# Substitutions in a nanobody against a DUF4280 domain-containing protein

The target was a DUF4280 domain-containing protein from Polyangiaceae.

Target sequence: MPCLVVHGARLRCSQGTSQATLTVLPSSEARGDEQPAATVMDHKPLLNVATFGMCQTQANPQVASATAAAQGVLTPMPCVPLVTAPWSPGASFVKVGQHAALTADSTCTCQWTGTVEVVDPGSVIEVE

Starting nanobody, numbered sequentially along the chain: EVQLVESGGGLVQAGGSLRLSCVASGIILKNRRIAWYRQPPGNERDWVATILGSLTYEADSVKGRFTVSRDNAKNTLYLQMNSLEPEDTATYYCWDIDLNIWGQGTLVTVSS

The two are predicted to dock like this:
Amino acid sequence: MPCLVVHGARLRCSQGTSQATLTVLPSSEARGDEQPAATVMDHKPLLNVATFGMCQTQANPQVASATAAAQGVLTPMPCVPLVTAPWSPGASFVKVGQHAALTADSTCTCQWTGTVEVVDPGSVIEVE
Amino acid sequence: EVQLVESGGGLVQAGGSLRLSCVASGIILKNRRIAWYRQPPGNERDWVATILGSLTYEADSVKGRFTVSRDNAKNTLYLQMNSLEPEDTATYYCWDIDLNIWGQGTLVTVSS
Repeated sequence: MPCLVVHGARLRCSQGTSQATLTVLPSSEARGDEQPAATVMDHKPLLNVATFGMCQTQANPQVASATAAAQGVLTPMPCVPLVTAPWSPGASFVKVGQHAALTADSTCTCQWTGTVEVVDPGSVIEVE
Repeated sequence: EVQLVESGGGLVQAGGSLRLSCVASGIILKNRRIAWYRQPPGNERDWVATILGSLTYEADSVKGRFTVSRDNAKNTLYLQMNSLEPEDTATYYCWDIDLNIWGQGTLVTVSS
């Protein structure tokens, strides 16, 4: 069973240059130990999901433009993690408020096809 | 002591513009992750926009109408609000996300 994801979890993006921290807003309806529990809805760019440093894929228009201006030399650009759909899958039987709890197995995808995944859920609480 | 103080709120007619300010003391805003939130009368707080360094992202409900910026020399965050609608009526707050520090808010009222 995967672990519950909480505020302060560490994330990575397949196209990013550094890890990011997950922020869960303090209006939390549930806690994992002393930390607010995350839901599948905690994906707002810069608010819930901070930056992954630089984005390295030309599927990102800013990277594509910068690379073209550099005459084909791949030129990464700052990451804004444009995740427009919730994390999936959520916990099968555990909700926080009206939304499924976020688990260490959950992923989401940015608009530029980067896969965002949990590398450290921040808790040892197993959920299904 | 760390403080965030909002200002610039007031009464404006629909279609008008306002610029809100959030002045920080006790911290340097340059690299901080700061959000604008708003609380409509009788409702929960809604996220408006976030700035992290030079990166910004605005909520869909305000995208194209609201712009976040920062003046590092004045240690001040701005929210430029254009094309205001009555639904934008709220108390607006700035919030340092990582320190969990809120300002006291500034009221914006948009009349029809």

All structures and binding effects described here were predicted by computation, and none were measured.

## Trial 1: T56S

T56S, in the binder's CDR2, improved predicted binding over the starting design and became the incumbent. Serine lacks threonine's methyl group, but both only grazed target L46. The neighbouring binder residues L55 and Y57 actually lost their packing against that leucine, so the contacts did not explain the gain.

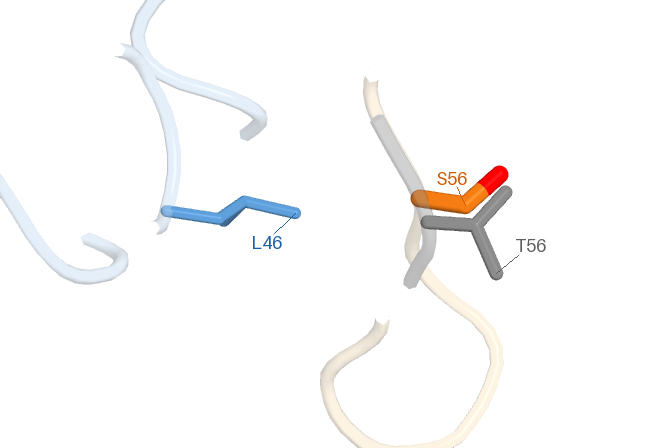
T56S beside target L46, with the old side chain in gray, the new one in orange and target residues in blue. Only one of the repeated predictions is pictured each time, with dashes for its possible hydrogen bonds; the text goes by what most predictions agree on, which may be fewer bonds.

## Trial 2: A35E/Y57M

With A35E/Y57M, predicted binding fell sharply, and the complex could not be modelled reliably. In the incumbent, A35 of CDR1 had brushed target L47, while Y57 of CDR2 lay against target P45 and L82. A larger, charged side chain beside a leucine was a plausible cause, although the methionine could not be excluded.

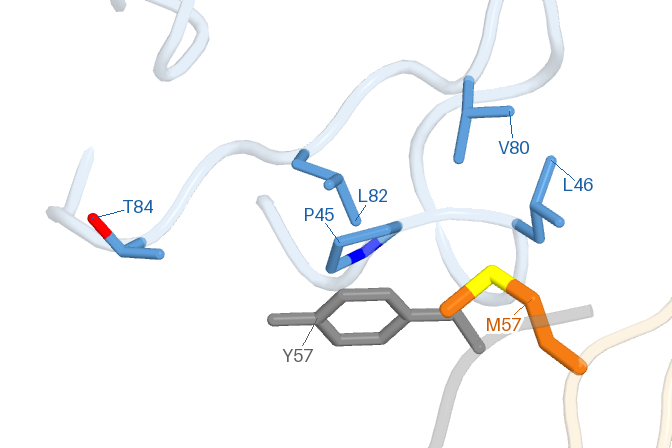
Y57M with target P45, L46, V80, L82 and T84.

## Trial 3: Y57A/I97V

Y57A/I97V improved predicted binding, and both substitutions were carried forward. Alanine at 57 gave up target L82 but kept P45 and gained L46. In CDR3, valine at 97 kept target L47 and let go of T23.

Elsewhere, binder W47 gained target P45 and binder L55 recovered L46, while binder Y37 and L52 lost target L25 and T51, respectively. Smaller side chains may have let the binder settle around the target's P45–L47 loop, but neither substitution was tested alone.

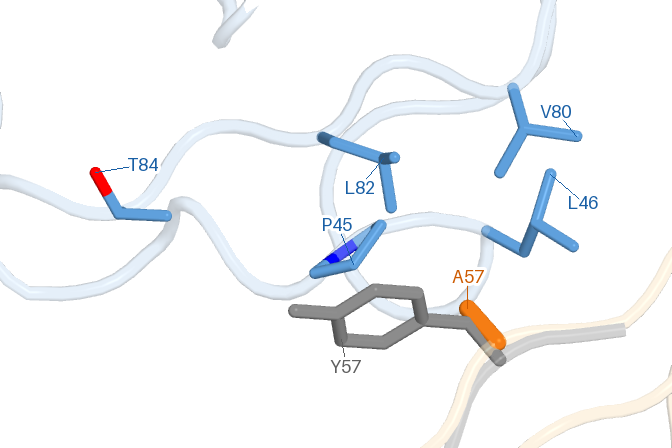
Y57A with target P45, L46, V80, L82 and T84.

## Trial 4: L55H/N100R

Predicted binding was greatly reduced by L55H/N100R. In CDR2, L55 had touched target L46, T51 and V80, whereas histidine retained only V80. Arginine at 100, in CDR3, stayed against target P26 and added hydrogen bonds to H7 and the V24 backbone. Binder Y37 and V97 also regained target L25 and T23. These additions did not rescue the design, perhaps because the polar histidine covered a largely hydrophobic patch poorly.

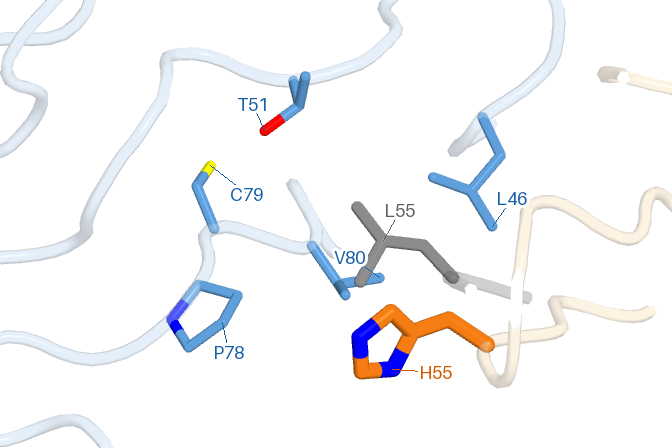
L55H with target L46, T51, P78, C79 and V80.

## Trial 5: S56F

S56F left predicted binding essentially unchanged, and the incumbent kept its serine. Despite its much larger ring, phenylalanine only skimmed target L46 and V80, just as serine had. The position seemed to lie at the rim of the interface, where added hydrophobic surface found little to cover.

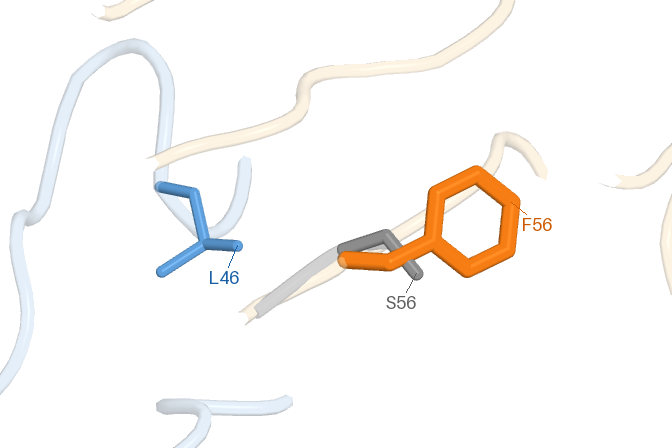
S56F beside target L46.

## Trial 6: A57K

A57K alone caused a large reduction in predicted binding. Lysine kept target P45 but exchanged L46 for L82, resembling the earlier tyrosine, and binder Y37 picked up target L25. A long side chain with a charged tip probably suited these nonpolar neighbours less well than alanine's compact methyl group.

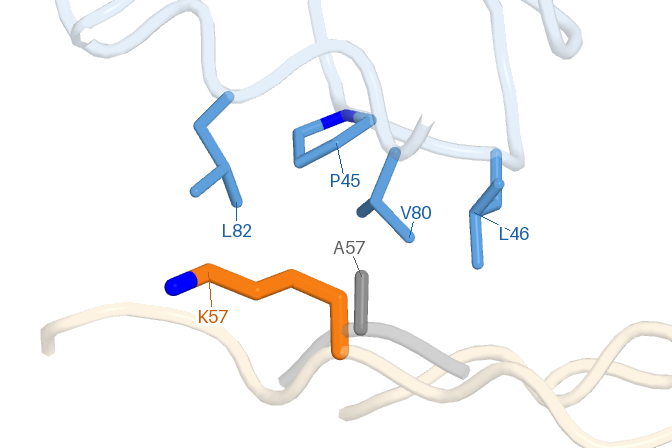
A57K with target P45, L46, V80 and L82.

## Trial 7: L55I/S56N

The CDR2 pair L55I/S56N reduced predicted binding. Isoleucine met the same target residues as leucine (L46, T51 and V80), and asparagine remained in glancing contact with L46 and V80. The only lost contact lay in CDR3, between binder W95 and target P26. Isoleucine's branching near the backbone might have shifted the fit, but the contacts offered no clear local cause.

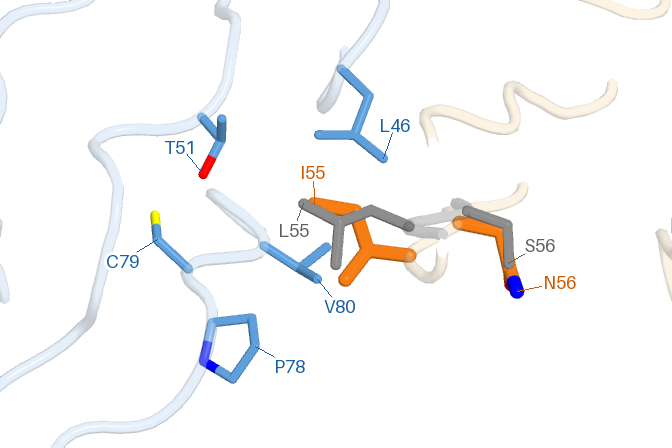
L55I/S56N with target L46, T51, P78, C79 and V80.

## Trial 8: A35Q/L55I

Combining A35Q with L55I reduced predicted binding severely and left no dependable model of the complex. Isoleucine at 55 had still allowed a defined interface in the previous trial, which pointed toward the glutamine. Since glutamine is neutral and about the size of glutamate, bulk beside target L47 could account for both results at binder position 35 without invoking charge.

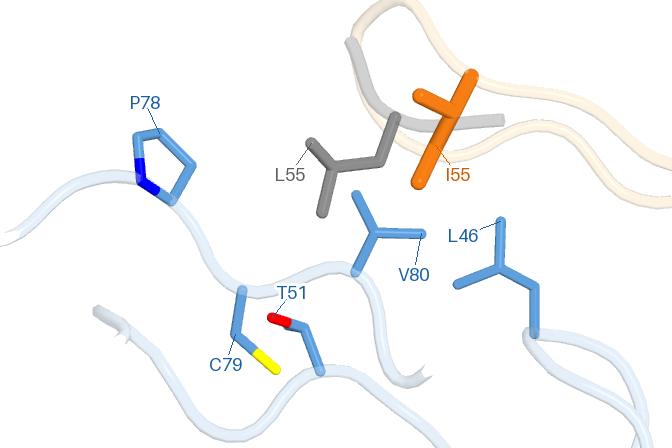
L55I with target L46, T51, P78, C79 and V80.

## Trial 9: T50M

On its own, T50M in CDR2 sharply reduced predicted binding. Methionine rested against target L46 and L47, as threonine had, while binder A57 lost L46 and binder R33 added packing against target T23. Although methionine is chemically well matched to leucines, its length may have disturbed the seating of the neighbouring binder residues.

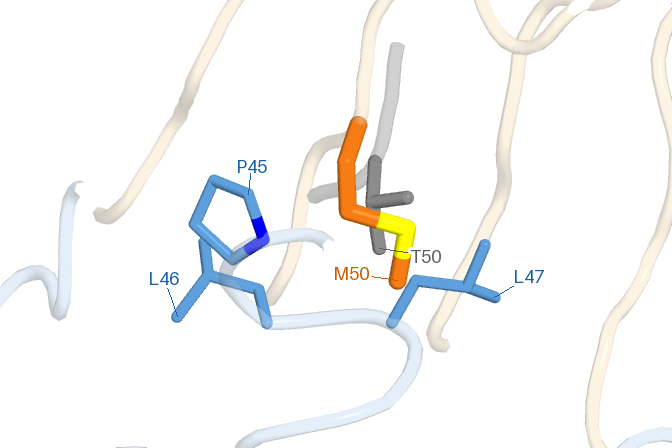
T50M with target P45, L46 and L47.

## Trial 10: W95L/N100D

Predicted binding improved with the CDR3 pair W95L/N100D, giving a new incumbent. Tryptophan at 95 had spanned target L25, P26 and L47, whereas leucine touched only L25. Aspartate at 100 kept asparagine's contact with target P26, and the binder's framework residue Y37 gained L25. Removing the bulky indole may have let Y37 approach, although the two substitutions' contributions were not separated.

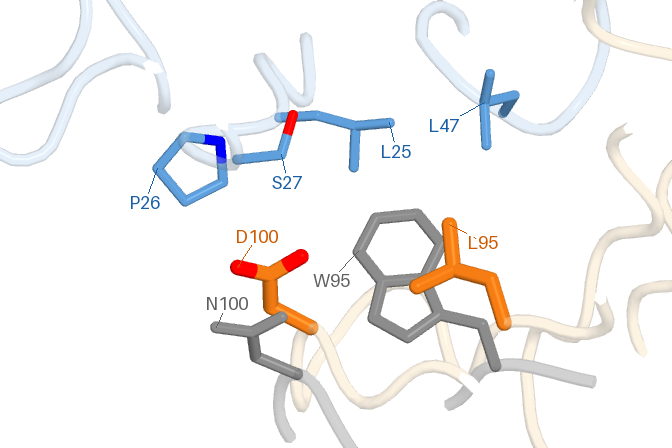
W95L/N100D with target L25, P26, S27 and L47.

## Trial 11: S56T/A57Y/D100N

Restoring three starting residues through S56T/A57Y/D100N greatly reduced predicted binding. Tyrosine at 57 added target V80 and L82 to P45 and L46, but binder W47 lost P45. Threonine at 56 grazed only target L46, and asparagine at 100 still touched P26. The tyrosine's wider reach evidently did not ensure a better fit, though any of the reversions could have contributed to the drop.

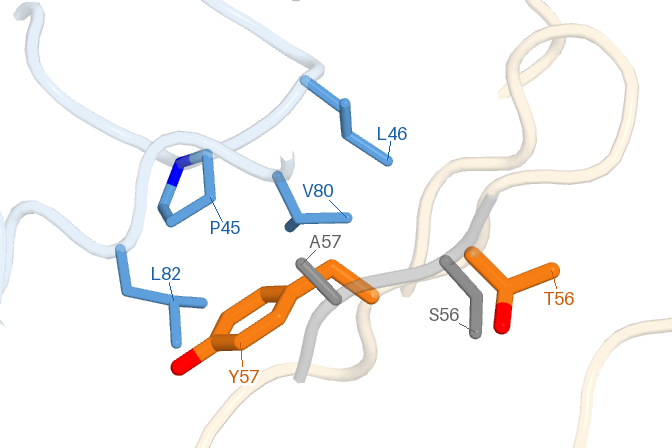
A57Y and S56T with target P45, L46, V80 and L82.

## Trial 12: A57Y/E58A/D100R

A57Y/E58A/D100R also reduced predicted binding. Tyrosine kept target P45 and reached V80 and L82, but both it and binder L52 lost L46. Position 58 in CDR2 had no persistent target contact with either side chain. Arginine at 100 touched target P26 without its earlier hydrogen bonds, and binder V97 gained T23. Poorer coverage of L46 was one possible explanation.

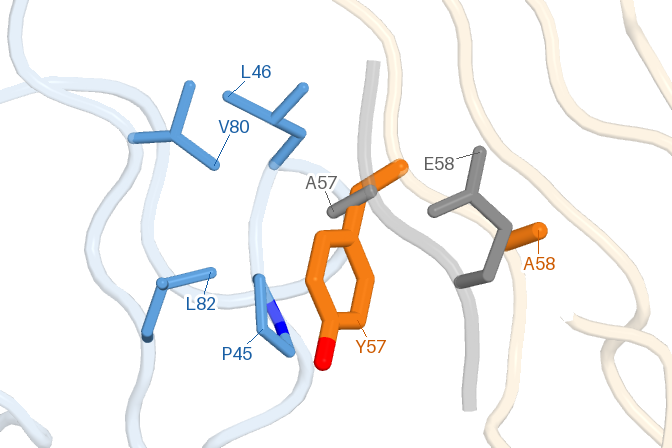
A57Y and E58A with target P45, L46, V80 and L82.

## Trial 13: R33N/A35I/S56D

R33N/A35I/S56D produced a steep fall in predicted binding, with no trustworthy placement of the binder. In CDR1, R33 had hydrogen-bonded to target T23 and to the backbone of L46 and L47, a span that asparagine is probably too short to cover. Isoleucine again enlarged position 35, this time with a hydrophobic group, and aspartate put a charge near target L46 and V80. The effects could not be disentangled.

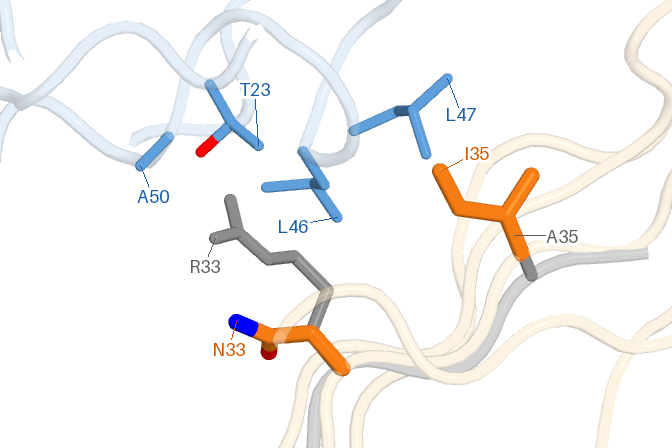
R33N and A35I, laid onto the earlier design's pose, with target T23, L46, L47 and A50.

## Trial 14: K30G/A57Y

Predicted binding went down with K30G/A57Y. Position 30 in CDR1 made no lasting contact with the target before or after, while tyrosine at 57 kept target P45 and traded L46 for L82. Glycine could have loosened CDR1, but tyrosine was the common element in this and the other two attempts to restore it, all of which lost ground.

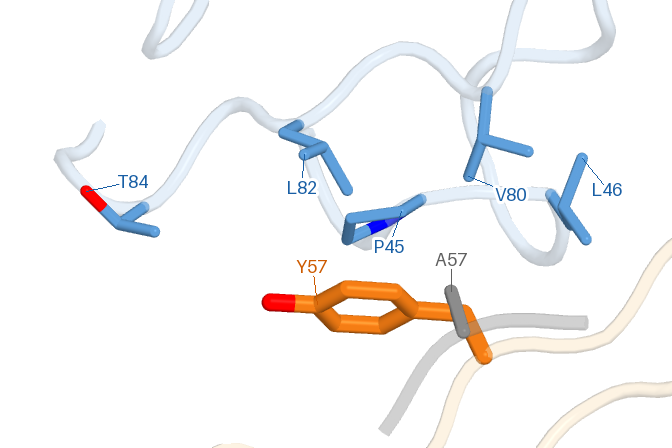
A57Y with target P45, L46, V80, L82 and T84.

## Trial 15: T50R/L55I

T50R/L55I reduced predicted binding drastically, and the binder's position became uncertain. In the incumbent, T50 had touched target L46, and L55 had touched L46 and V80. Arginine brought both length and charge to a site where methionine had already been costly. That made it the likelier cause, although isoleucine at 55 had appeared only in poorer designs too.

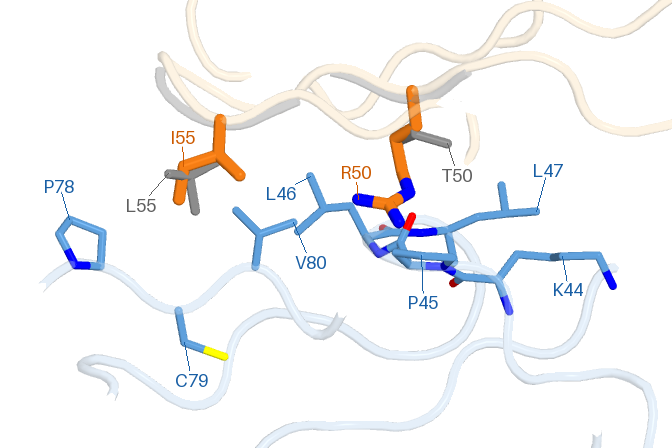
T50R/L55I, laid onto the earlier design's pose, with target K44, P45, L46, L47 and V80.

## Trial 16: L52D/D98K/D100F

L52D/D98K/D100F improved predicted binding, and all three substitutions entered the incumbent. Aspartate at 52 in CDR2 preserved leucine's contact with target L46, and position 98 in CDR3 had no consistent target contact with either charge. Phenylalanine at 100 extended from target P26 to L25. An aromatic face suits a proline ring and an adjacent leucine, making this the most visible explanation, though not an isolated one.

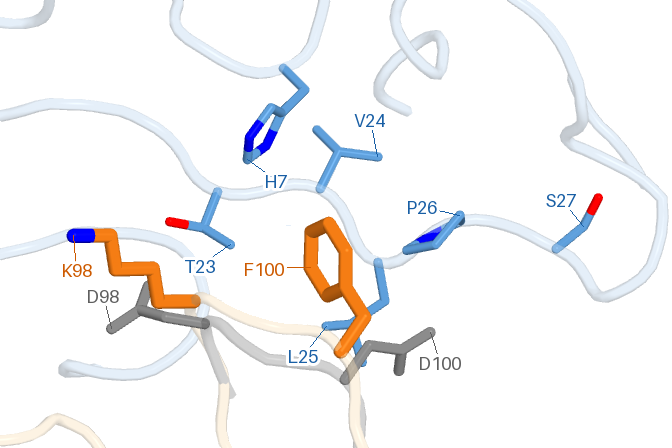
D100F and D98K with target H7, T23, V24, L25, P26 and S27.

## Trial 17: F100Y

Predicted binding was about the same with F100Y, so phenylalanine was retained. Tyrosine covered target L25 and P26 and added a hydrogen bond to the P26 backbone. The shared ring apparently mattered more than the hydroxyl, whose new bond may only have replaced one to water.

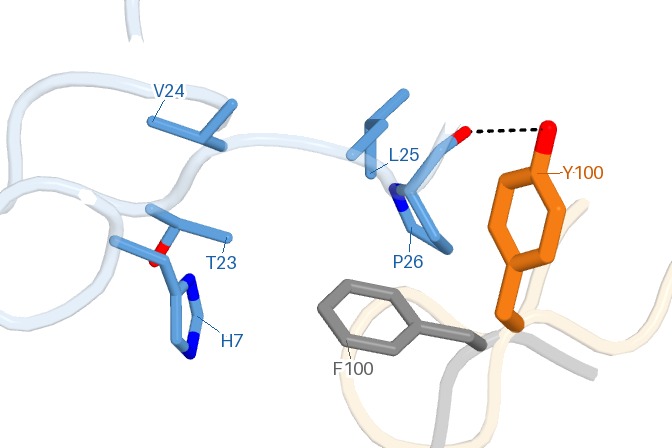
F100Y with target H7, T23, V24, L25 and P26.

## Trial 18: L55E/F100L

L55E/F100L lowered predicted binding. Glutamate at 55 lost target L46 and T51 and kept only V80, as histidine had. Leucine at 100 held target P26 but no longer reached L25. Each substitution gave up hydrophobic contact, so either or both could have been responsible.

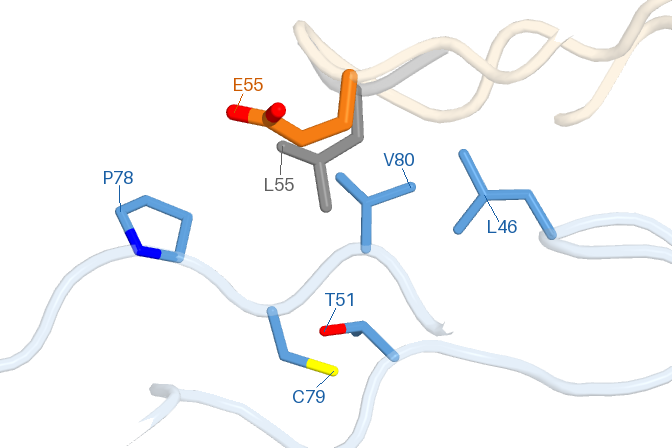
L55E with target L46, T51, P78, C79 and V80.

## Trial 19: R33H/T50E/S56N

With R33H/T50E/S56N, predicted binding was greatly reduced and no convincing complex emerged. Histidine replaced the arginine that bonded to target T23 and the L46–L47 backbone, while glutamate introduced a charge where T50 had met those leucines. Asparagine at the peripheral position 56 had previously been compatible with a defined interface, so the other two substitutions were the stronger suspects.

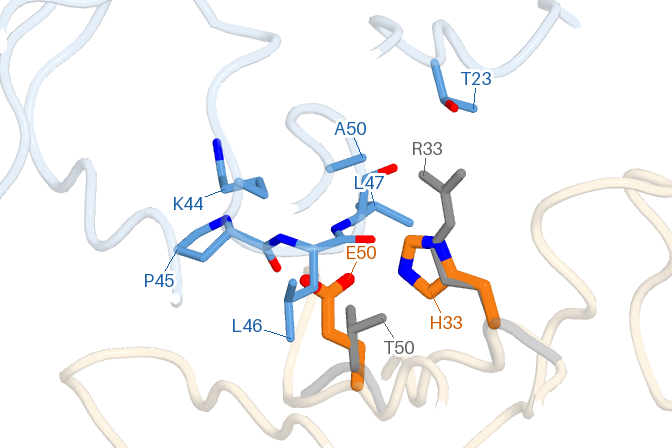
R33H and T50E, laid onto the earlier design's pose, with target T23, K44, P45, L46, L47 and A50.

## The final design

The best design came from trial 16 and carried L52D/T56S/Y57A/W95L/I97V/D98K/N100F relative to the start. Its predicted binding was greatly improved over the starting nanobody's, and its interface was modelled with confidence.

Final sequence: EVQLVESGGGLVQAGGSLRLSCVASGIILKNRRIAWYRQPPGNERDWVATIDGSLSAEADSVKGRFTVSRDNAKNTLYLQMNSLEPEDTATYYCLDVKLFIWGQGTLVTVSS

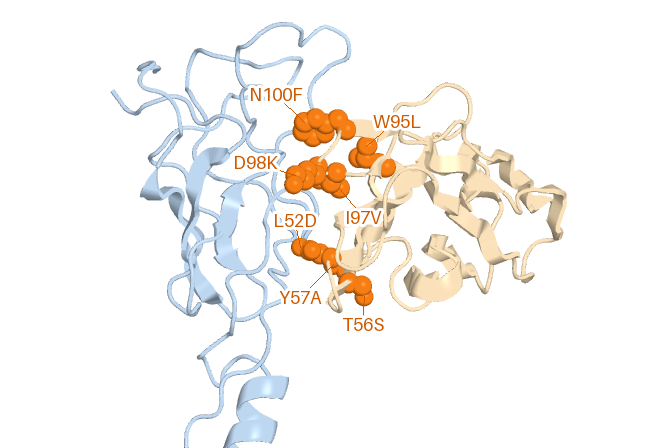
The final complex, with the target in pale blue, the binder in pale orange and side chains that differ from the start as orange spheres.

## What this target wants from a binder

The predictions favored a close, largely hydrophobic fit around the target's K44–L47 loop. Binder W47 lay against K44, P45 and L47, with Y37, T50 and V97 also meeting L47, and T50, D52, L55 and A57 surrounding L46. Binder R33 supplied the hydrogen bonds, to target T23 and the loop's backbone, and framework D60 touched target T84 at the edge.

Near this loop, the predictions favored small side chains at binder positions 35, 50 and 57, namely alanine, threonine and alanine. Every design that enlarged one of these fared worse, although only T50M and A57K showed this in isolation. Leucine was preferred at 55, against target L46, T51 and V80, and arginine at 33, with the caveat that their replacements always came with other substitutions. Position 56 accepted serine or phenylalanine about equally.

At the second patch, target L25 and P26, the best design used binder Y37 and L95 together with an aromatic ring at 100, where phenylalanine and tyrosine performed alike.

The predictions argued against removing R33, putting polar side chains at 55, or adding bulk or charge at 35, 50 and 57. They also gave no reason to pursue extra contacts for their own sake, since additional hydrogen bonds and wider-reaching side chains repeatedly appeared in designs with unchanged or reduced predicted binding.